# Side-chain preferences at a minibinder interface with a Bacillales protein

The surface covered by the binder comprises a helix bearing both nonpolar and charged side chains, loops that present aromatic rings, and a more polar patch of strand and loop. It belongs to a pyridoxamine 5'-phosphate oxidase N-terminal domain-containing protein from Bacillales, of which the sequence used may represent a single domain. All structures and outcomes described here were predicted computationally, and none was checked by experiment.

Target sequence: MSEVVTQLSDSLYSLLQSETYVLLNTVDQESGGPTSSAISWVYAVDPSKLRLALDHRSRLVGNLKANPRATVTVFGQDTIYAINGRASVVQDPLDGVPFNMCCFDIQIDAVRNALFYGAQLVSPPEYAKVYDQRAADMLDRQVFEAMKKA

Starting minibinder, 94 residues: MQETLEKLKNVAFKVIKSPNQRKAFVKAFKKLADKIEKDIDKPEEKEKIKDLVDQAFIYAFGPLLENQDLTPERQRYFKESVRLKKKLDKLIDQ

Co-folded model of the target and the binder:
Amino acid sequence: MSEVVTQLSDSLYSLLQSETYVLLNTVDQESGGPTSSAISWVYAVDPSKLRLALDHRSRLVGNLKANPRATVTVFGQDTIYAINGRASVVQDPLDGVPFNMCCFDIQIDAVRNALFYGAQLVSPPEYAKVYDQRAADMLDRQVFEAMKKA
Amino acid sequence: MQETLEKLKNVAFKVIKSPNQRKAFVKAFKKLADKIEKDIDKPEEKEKIKDLVDQAFIYAFGPLLENQDLTPERQRYFKESVRLKKKLDKLIDQ
Repeated sequence: MSEVVTQLSDSLYSLLQSETYVLLNTVDQESGGPTSSAISWVYAVDPSKLRLALDHRSRLVGNLKANPRATVTVFGQDTIYAINGRASVVQDPLDGVPFNMCCFDIQIDAVRNALFYGAQLVSPPEYAKVYDQRAADMLDRQVFEAMKKA
Repeated sequence: MQETLEKLKNVAFKVIKSPNQRKAFVKAFKKLADKIEKDIDKPEEKEKIKDLVDQAFIYAFGPLLENQDLTPERQRYFKESVRLKKKLDKLIDQ
């Protein structure tokens, strides 16, 4: 029986110290099926734990509260990672921002390569914020600062 | 200037539902309005005024960015708020 990897490698941990987008997969509260949503307010607290913040009106908050099982999919330099874990509320509402956010930790219980063996990711996908970069940068700083103090 | 400020405030009130968020926005908006009244004619203060615009904007609209569950009505108000912010930034730069 193979050993399950339960900690982030150094490179994956470093990637999750910078703002990047990931896919958050949750169990949908209404249908019971899997869902996928992109988020960017996420970082690795340590090699076994992720922290993220979500708007309280997001279906993702209800999903995680009803079923704490989640997968975080990360596009690395040459592969795709699936990080499985269980969510728990750290702070609701998150202090340090004026809007209602729910802050979760995800305790990692498996880290898997999600790309088939014969392939290598050539270029990870990129995104851009298209409304107002100045306000977006200020918002991101405030949300990450609040999460780190939670 | 004042017309654009009032329109932005009105859109913000249509999307803000939390009493705490509303109080924070009102405080940030008043600080912005007061700074504009006192310092709009001072070129060296324009960046500070824009910072206050940014702060008021994110207090009203910021968390909507990472929410895929917005109603069409809230999407329209967010788009209008972006338009008004761009107009306000341009008026500050004049």

Each trial introduced one or two replacements into the reference, meaning the best design up to that point. The starting minibinder was the first reference, and replacements always refer to the binder.

## The rim and the third helix

Upon p.Ser18Thr, in the first trial, the complex was predicted to form far less readily. Binder Ser18 lay in a loop and only grazed target Asn100, yet the threonine variant could not be placed on the target with confidence. So marginal a contact did not explain the loss, although a β-branched side chain may have disturbed the loop. Serine was retained.

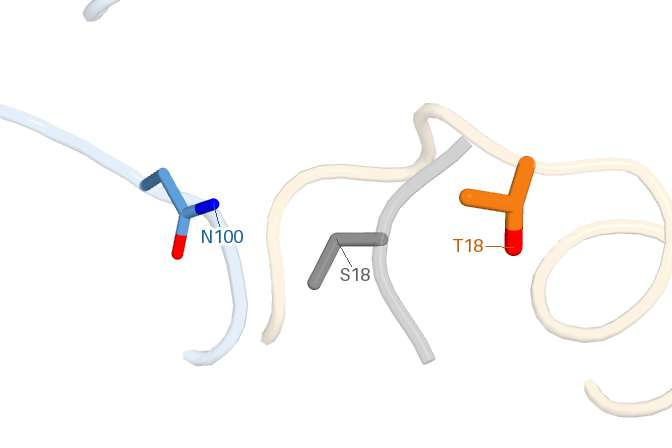
The p.Ser18Thr variant laid onto the earlier pose near target Asn100, with the old side chain in gray, the new in orange and the target residue in blue. These views use one predicted model apiece and draw its polar contacts as dashes; the description keeps to bonds found in a majority of the models.

The second trial concerned p.Ile58Trp, and predicted affinity was greatly lowered relative to the reference. In the binder's third helix, Ile58 had rested against Ala135, Met138 and Leu139 of the target helix. No reliable binding arrangement emerged with tryptophan, suggesting that the indole was too bulky for this nonpolar patch. The replacement was discarded.

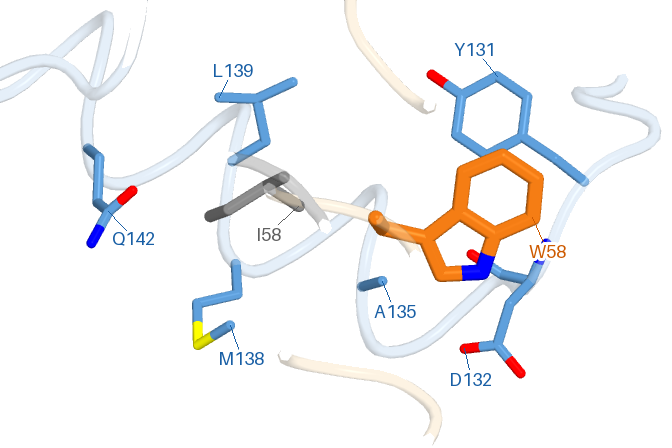
The p.Ile58Trp replacement with target Tyr131, Asp132, Ala135, Met138, Leu139 and Gln142.

Given p.Tyr59Thr, modelled binding rose sharply. Both side chains at this third-helix position touched target Pro98, while binder Phe78 gained a contact with target Val130. The smaller threonine may have let the binder settle more comfortably against the target loop than the phenol ring allowed. This variant became the reference.

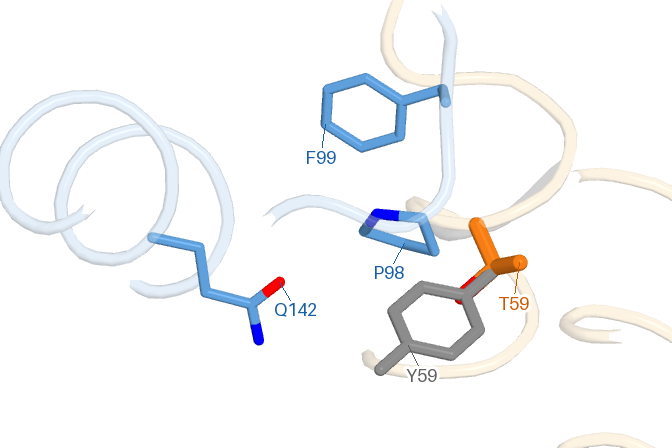
The p.Tyr59Thr replacement with target Pro98, Phe99 and Gln142.

What p.Asp54Ala and p.Leu65Val together did to predicted binding was strengthen it. In the third helix, binder Asp54 had formed a salt bridge with target Arg134 but also lay near the like charge of target Asp132. Alanine shed both interactions while still lying against target Arg134, Ala135 and Met138. At the end of that helix, Val65 kept the contact with target Tyr131 and exchanged target Leu139 for Trp41. Elsewhere, binder Asn67 lost its hydrogen bond to target Asp55, and the new Phe78 contact disappeared. Relief of repulsion was a plausible reason for the gain, but neither replacement was tested alone. Both were carried forward.

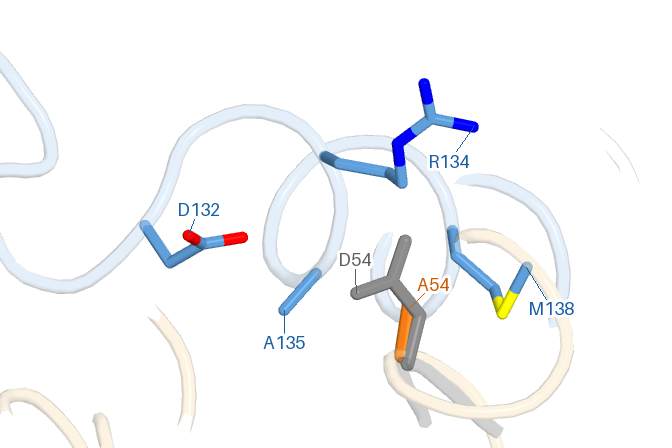
The p.Asp54Ala replacement with target Asp132, Arg134, Ala135 and Met138.

## The binding loop and the adjoining helical face

For p.Glu66Gln, computed binding was steady. In the loop following the binder's third helix, glutamine reproduced the hydrogen bonds that glutamate made to target Ser40, including its backbone, and the packing against target Trp41. The site therefore appeared to need hydrogen bonding more than negative charge. The reference kept Glu66.

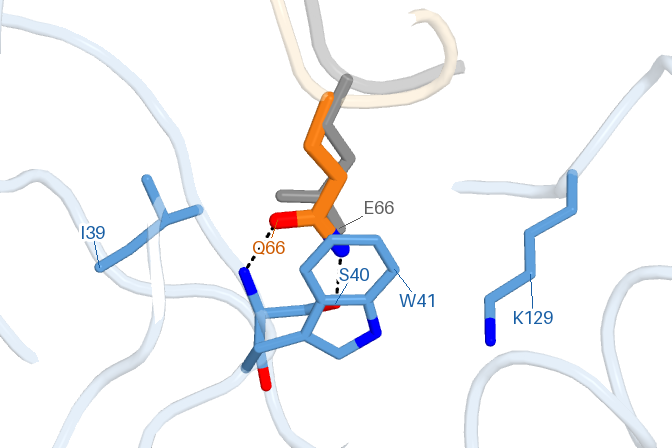
The p.Glu66Gln replacement with target Ile39, Ser40, Trp41 and Lys129.

Relative to the reference, a variant carrying p.Ala24Leu and p.Ile58Gly was expected to bind far worse. In the binder's second helix, leucine made fuller contact with target Pro98 than alanine had. Glycine, however, gave up the packing of Ile58 against target Pro98, Ala135, Met138 and Leu139, and merely brushed target Phe99. Binder Gln55 also lost its hydrogen bond to target Gln142. An uncovered nonpolar patch and a less stable helix were likely causes, although the trial did not separate the replacements. Neither was kept.

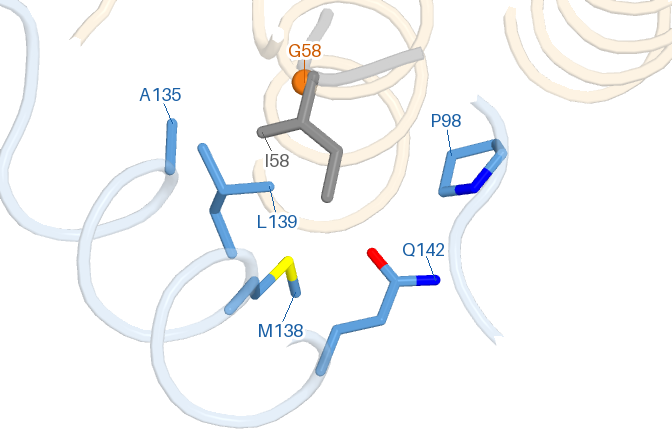
The p.Ile58Gly replacement with target Pro98, Ala135, Met138, Leu139 and Gln142.

Upon p.Asp69Lys, the modelled complex formed about as readily as before. Asp69 in the binder loop had made a salt bridge with target Arg59, whereas lysine found no lasting partner. Tolerance of this charge reversal suggested that the bridge contributed little, as is common for ion pairs exposed to water. The reference was unchanged.

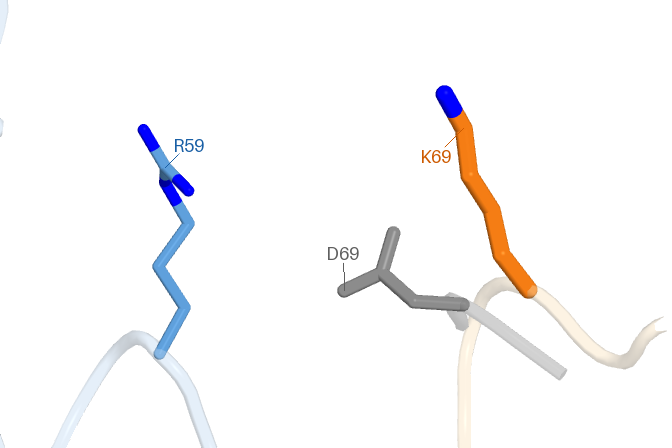
The p.Asp69Lys replacement with target Arg59.

The next trial combined p.Gln55Leu and p.Val65Ala, and predicted affinity was neither appreciably raised nor lowered. Binder Leu55, in the third helix, still met target Met138 but could not hydrogen bond to target Gln142. Binder Ala65 stayed against target Tyr131 but no longer reached target Trp41. These losses were perhaps minor, or were offset by new hydrogen bonds from the binder loop to target Asp55 and the backbone of target Arg59. The pair was not adopted.

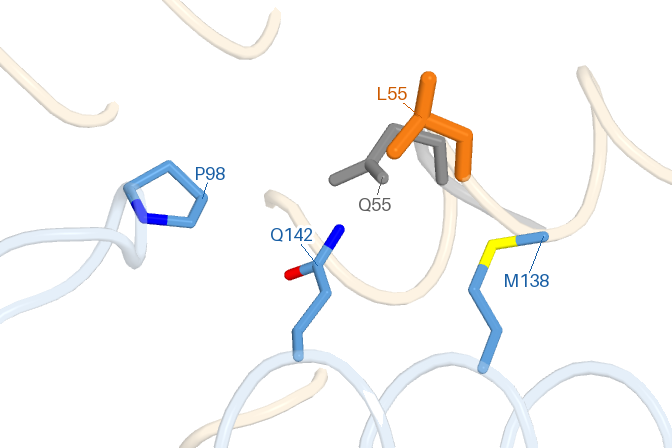
The p.Gln55Leu replacement with target Pro98, Met138 and Gln142.

Given p.Val65Pro, computed binding dropped. Valine had lain against target Trp41 and Tyr131, but proline met target Arg57 instead. Binder Pro63 acquired new contacts, while binder Glu66 lost its hydrogen bonds to target Ser40 and its contact with target Trp41. Proline restricts the backbone and lacks an amide hydrogen, so it probably reshaped the end of the helix and displaced the loop. Valine remained.

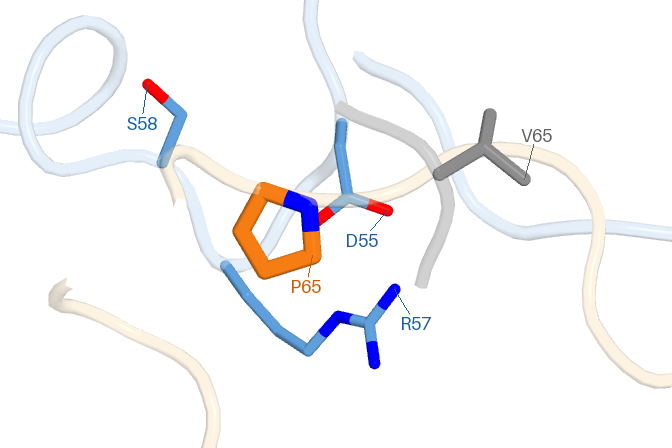
The p.Val65Pro replacement with target Asp55, Arg57 and Ser58, the old binder being laid onto the new pose.

## The face toward the target helix and its supporting scaffold

The predicted effect of p.Phe57Trp was to strengthen binding. Both rings, projecting from the binder's third helix, lay against target Tyr131 and Ala135, and the larger indole may have covered them more fully. Binder Pro63 and Asn67 gained interactions with target Asp55, and binder Val65 reached target Leu139, although binder Phe78 parted from target Tyr131. The tryptophan variant became the reference.

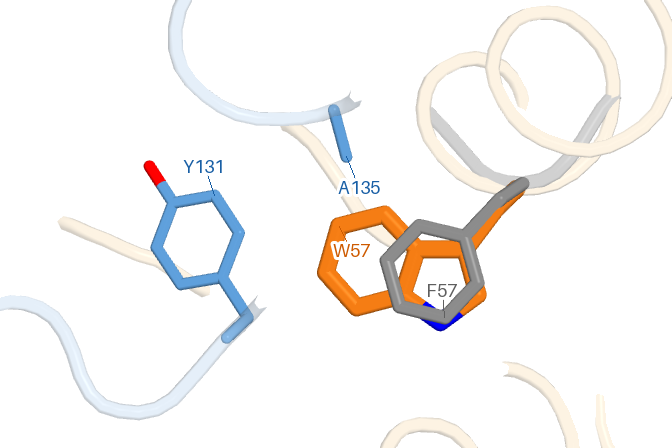
The p.Phe57Trp replacement with target Tyr131 and Ala135.

For p.Phe13His with p.Arg22Tyr, modelled binding was much lower. These positions, in the binder's first and second helices respectively, had no persistent contact with the target before or after replacement. Nevertheless, binder Gln21, Thr59 and Pro63 lost their respective contacts with target Phe99, Pro98 and Asp55. An indirect effect on the binder's fold was possible, but could not be assigned to either replacement. Both were discarded.

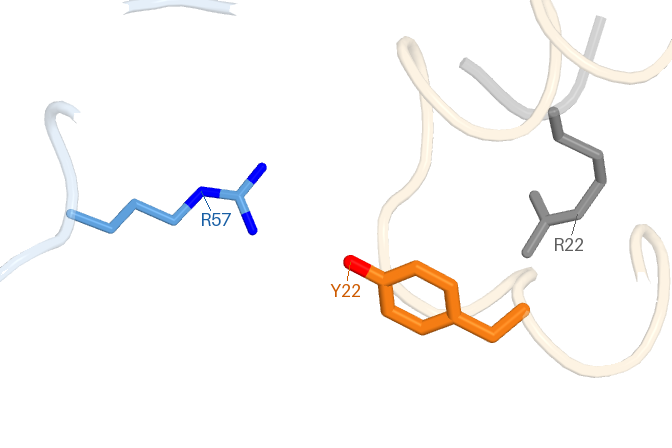
The p.Arg22Tyr replacement with target Arg57, the old binder being laid onto the new pose.

Relative to the reference, p.Ile58Tyr was predicted to bind worse. Tyrosine kept contact with target Met138 and Leu139, reached target Pro98 and hydrogen bonded to target Gln142. It lost target Ala135, however, and binder Gln55 was separated from target Met138 and Gln142. Taken with the tryptophan and glycine variants, this suggested a site suited to a medium-sized aliphatic side chain. Isoleucine was retained.

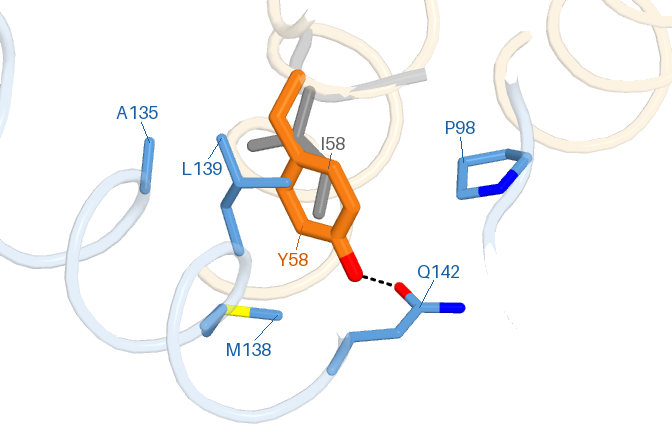
The p.Ile58Tyr replacement with target Pro98, Ala135, Met138, Leu139 and Gln142.

## The polar periphery

Upon p.Gln21His and p.Arg74Glu, the complex was predicted to form about as readily as that of the reference. Histidine, in the binder's second helix, preserved the contact with target Phe99. In the fourth helix, glutamate turned a like-charge approach to target Arg57 into a salt bridge. This seemingly favorable exchange brought no net benefit, perhaps because water screened the charges, and neither replacement was kept.

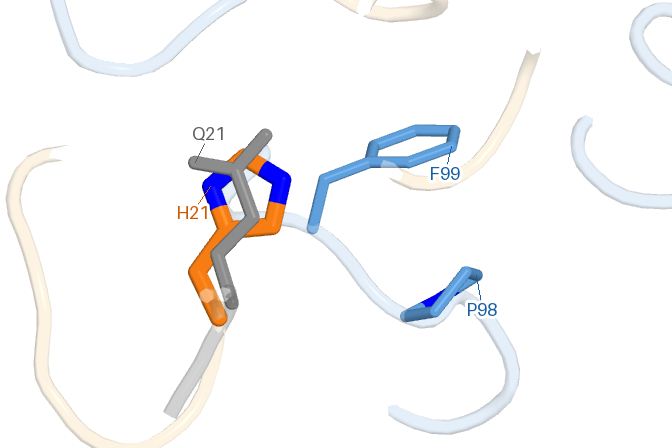
The p.Gln21His replacement with target Pro98 and Phe99.

In the trial of p.Glu66Asp, computed affinity was essentially unaltered. Although shorter by a methylene group, aspartate maintained the hydrogen bonds to target Ser40 and the packing against target Ile39, Ser40 and Trp41. As with glutamine, preserving these interactions appeared sufficient. The reference again kept glutamate.

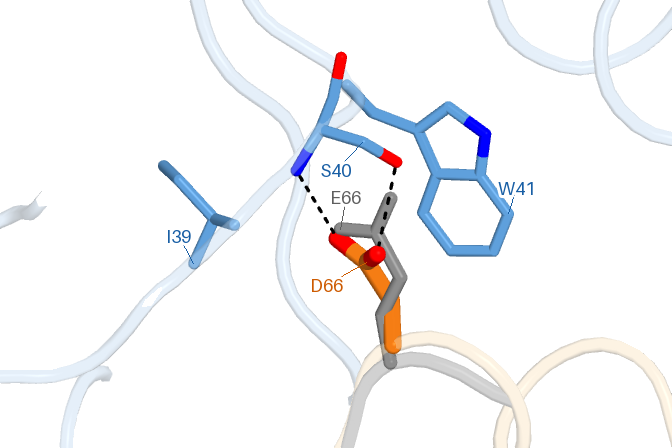
The p.Glu66Asp replacement with target Ile39, Ser40 and Trp41.

Given p.Arg83Lys, predicted binding stayed level. Neither side chain at this fourth-helix position engaged the target consistently, and the positive charge was conserved, which probably accounted for the lack of effect. Arginine was retained.

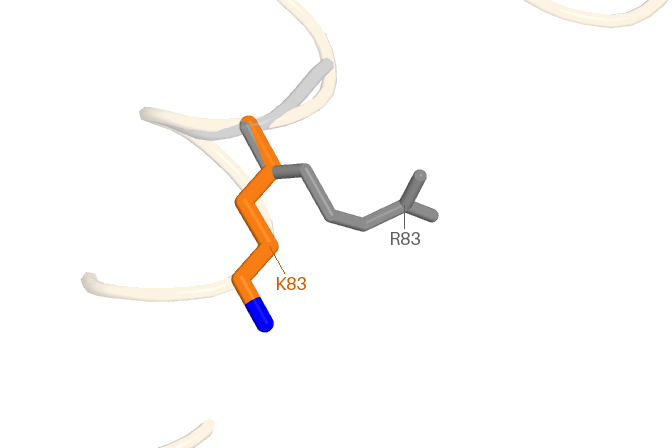
The p.Arg83Lys replacement, with no target residue near enough to be drawn.

What p.Asp51Ala and p.Lys85Arg did to modelled binding was weaken it greatly. Binder Asp51, in the third helix, had formed a salt bridge with target Arg134 and rested on target Met138, whereas alanine scarcely reached either. Binder Glu47 also lost a backbone hydrogen bond to target Arg134. In the fourth helix, Arg85 preserved the salt bridge that lysine made with target Asp132, but not the contact with target Ala135. A weaker hold on target Arg134 was a plausible explanation, although a penalty from the bulkier arginine could not be excluded. The pair was rejected.

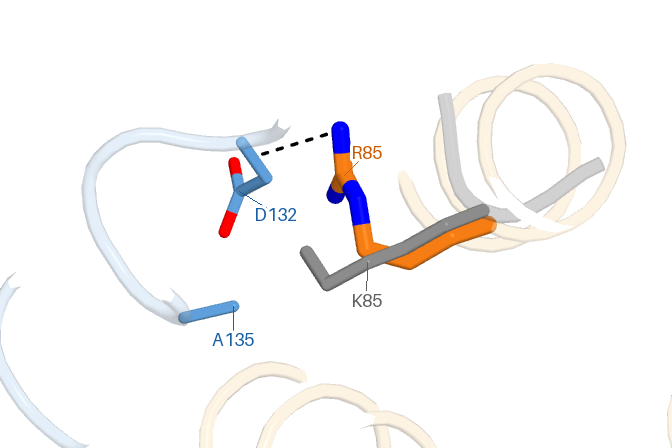
The p.Lys85Arg replacement with target Asp132 and Ala135.

## The interface as a whole

The best design overall came from the tenth trial and carried p.Asp54Ala, p.Phe57Trp, p.Tyr59Thr and p.Leu65Val. It was predicted to bind far better than the starting minibinder, and its interface was modelled with confidence.

Final sequence: MQETLEKLKNVAFKVIKSPNQRKAFVKAFKKLADKIEKDIDKPEEKEKIKDLVAQAWITAFGPLVENQDLTPERQRYFKESVRLKKKLDKLIDQ

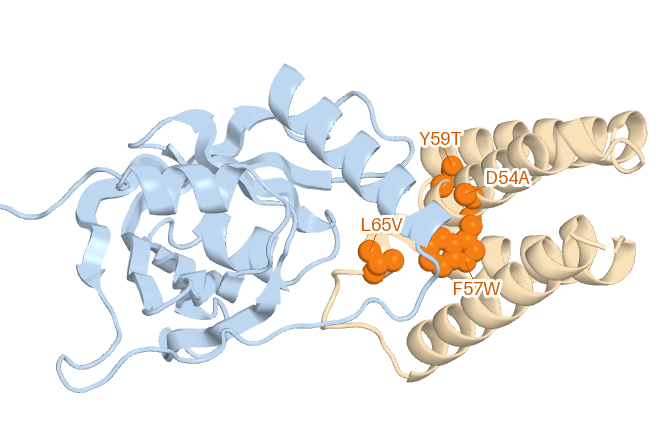
The whole final complex, with the target in pale blue, the binder in pale orange and the side chains that differ from the start as orange spheres.

The predictions favored a third helix closely fitted to target Tyr131, Ala135, Met138 and Leu139. On the binder, this meant isoleucine at position 58, the large ring of tryptophan at 57, and compact threonine at 59 beside target Pro98. Alanine at 54 and valine at 65 were favored as a pair. Binder Asp51 and Lys85, opposite target Arg134 and Asp132, were best kept together, although their separate contributions remained unresolved. Binder position 66 accepted glutamate, glutamine or aspartate, each of which hydrogen bonded to target Ser40, while charge at binder positions 69 and 74 appeared to matter little.

The predictions disfavored aromatic residues at binder position 58, proline at 65 and threonine at 18, as well as glycine at 58 combined with leucine at 24. They also argued against introducing histidine at 13 together with tyrosine at 22, indicating that binder positions with no direct hold on this target were not necessarily free to vary.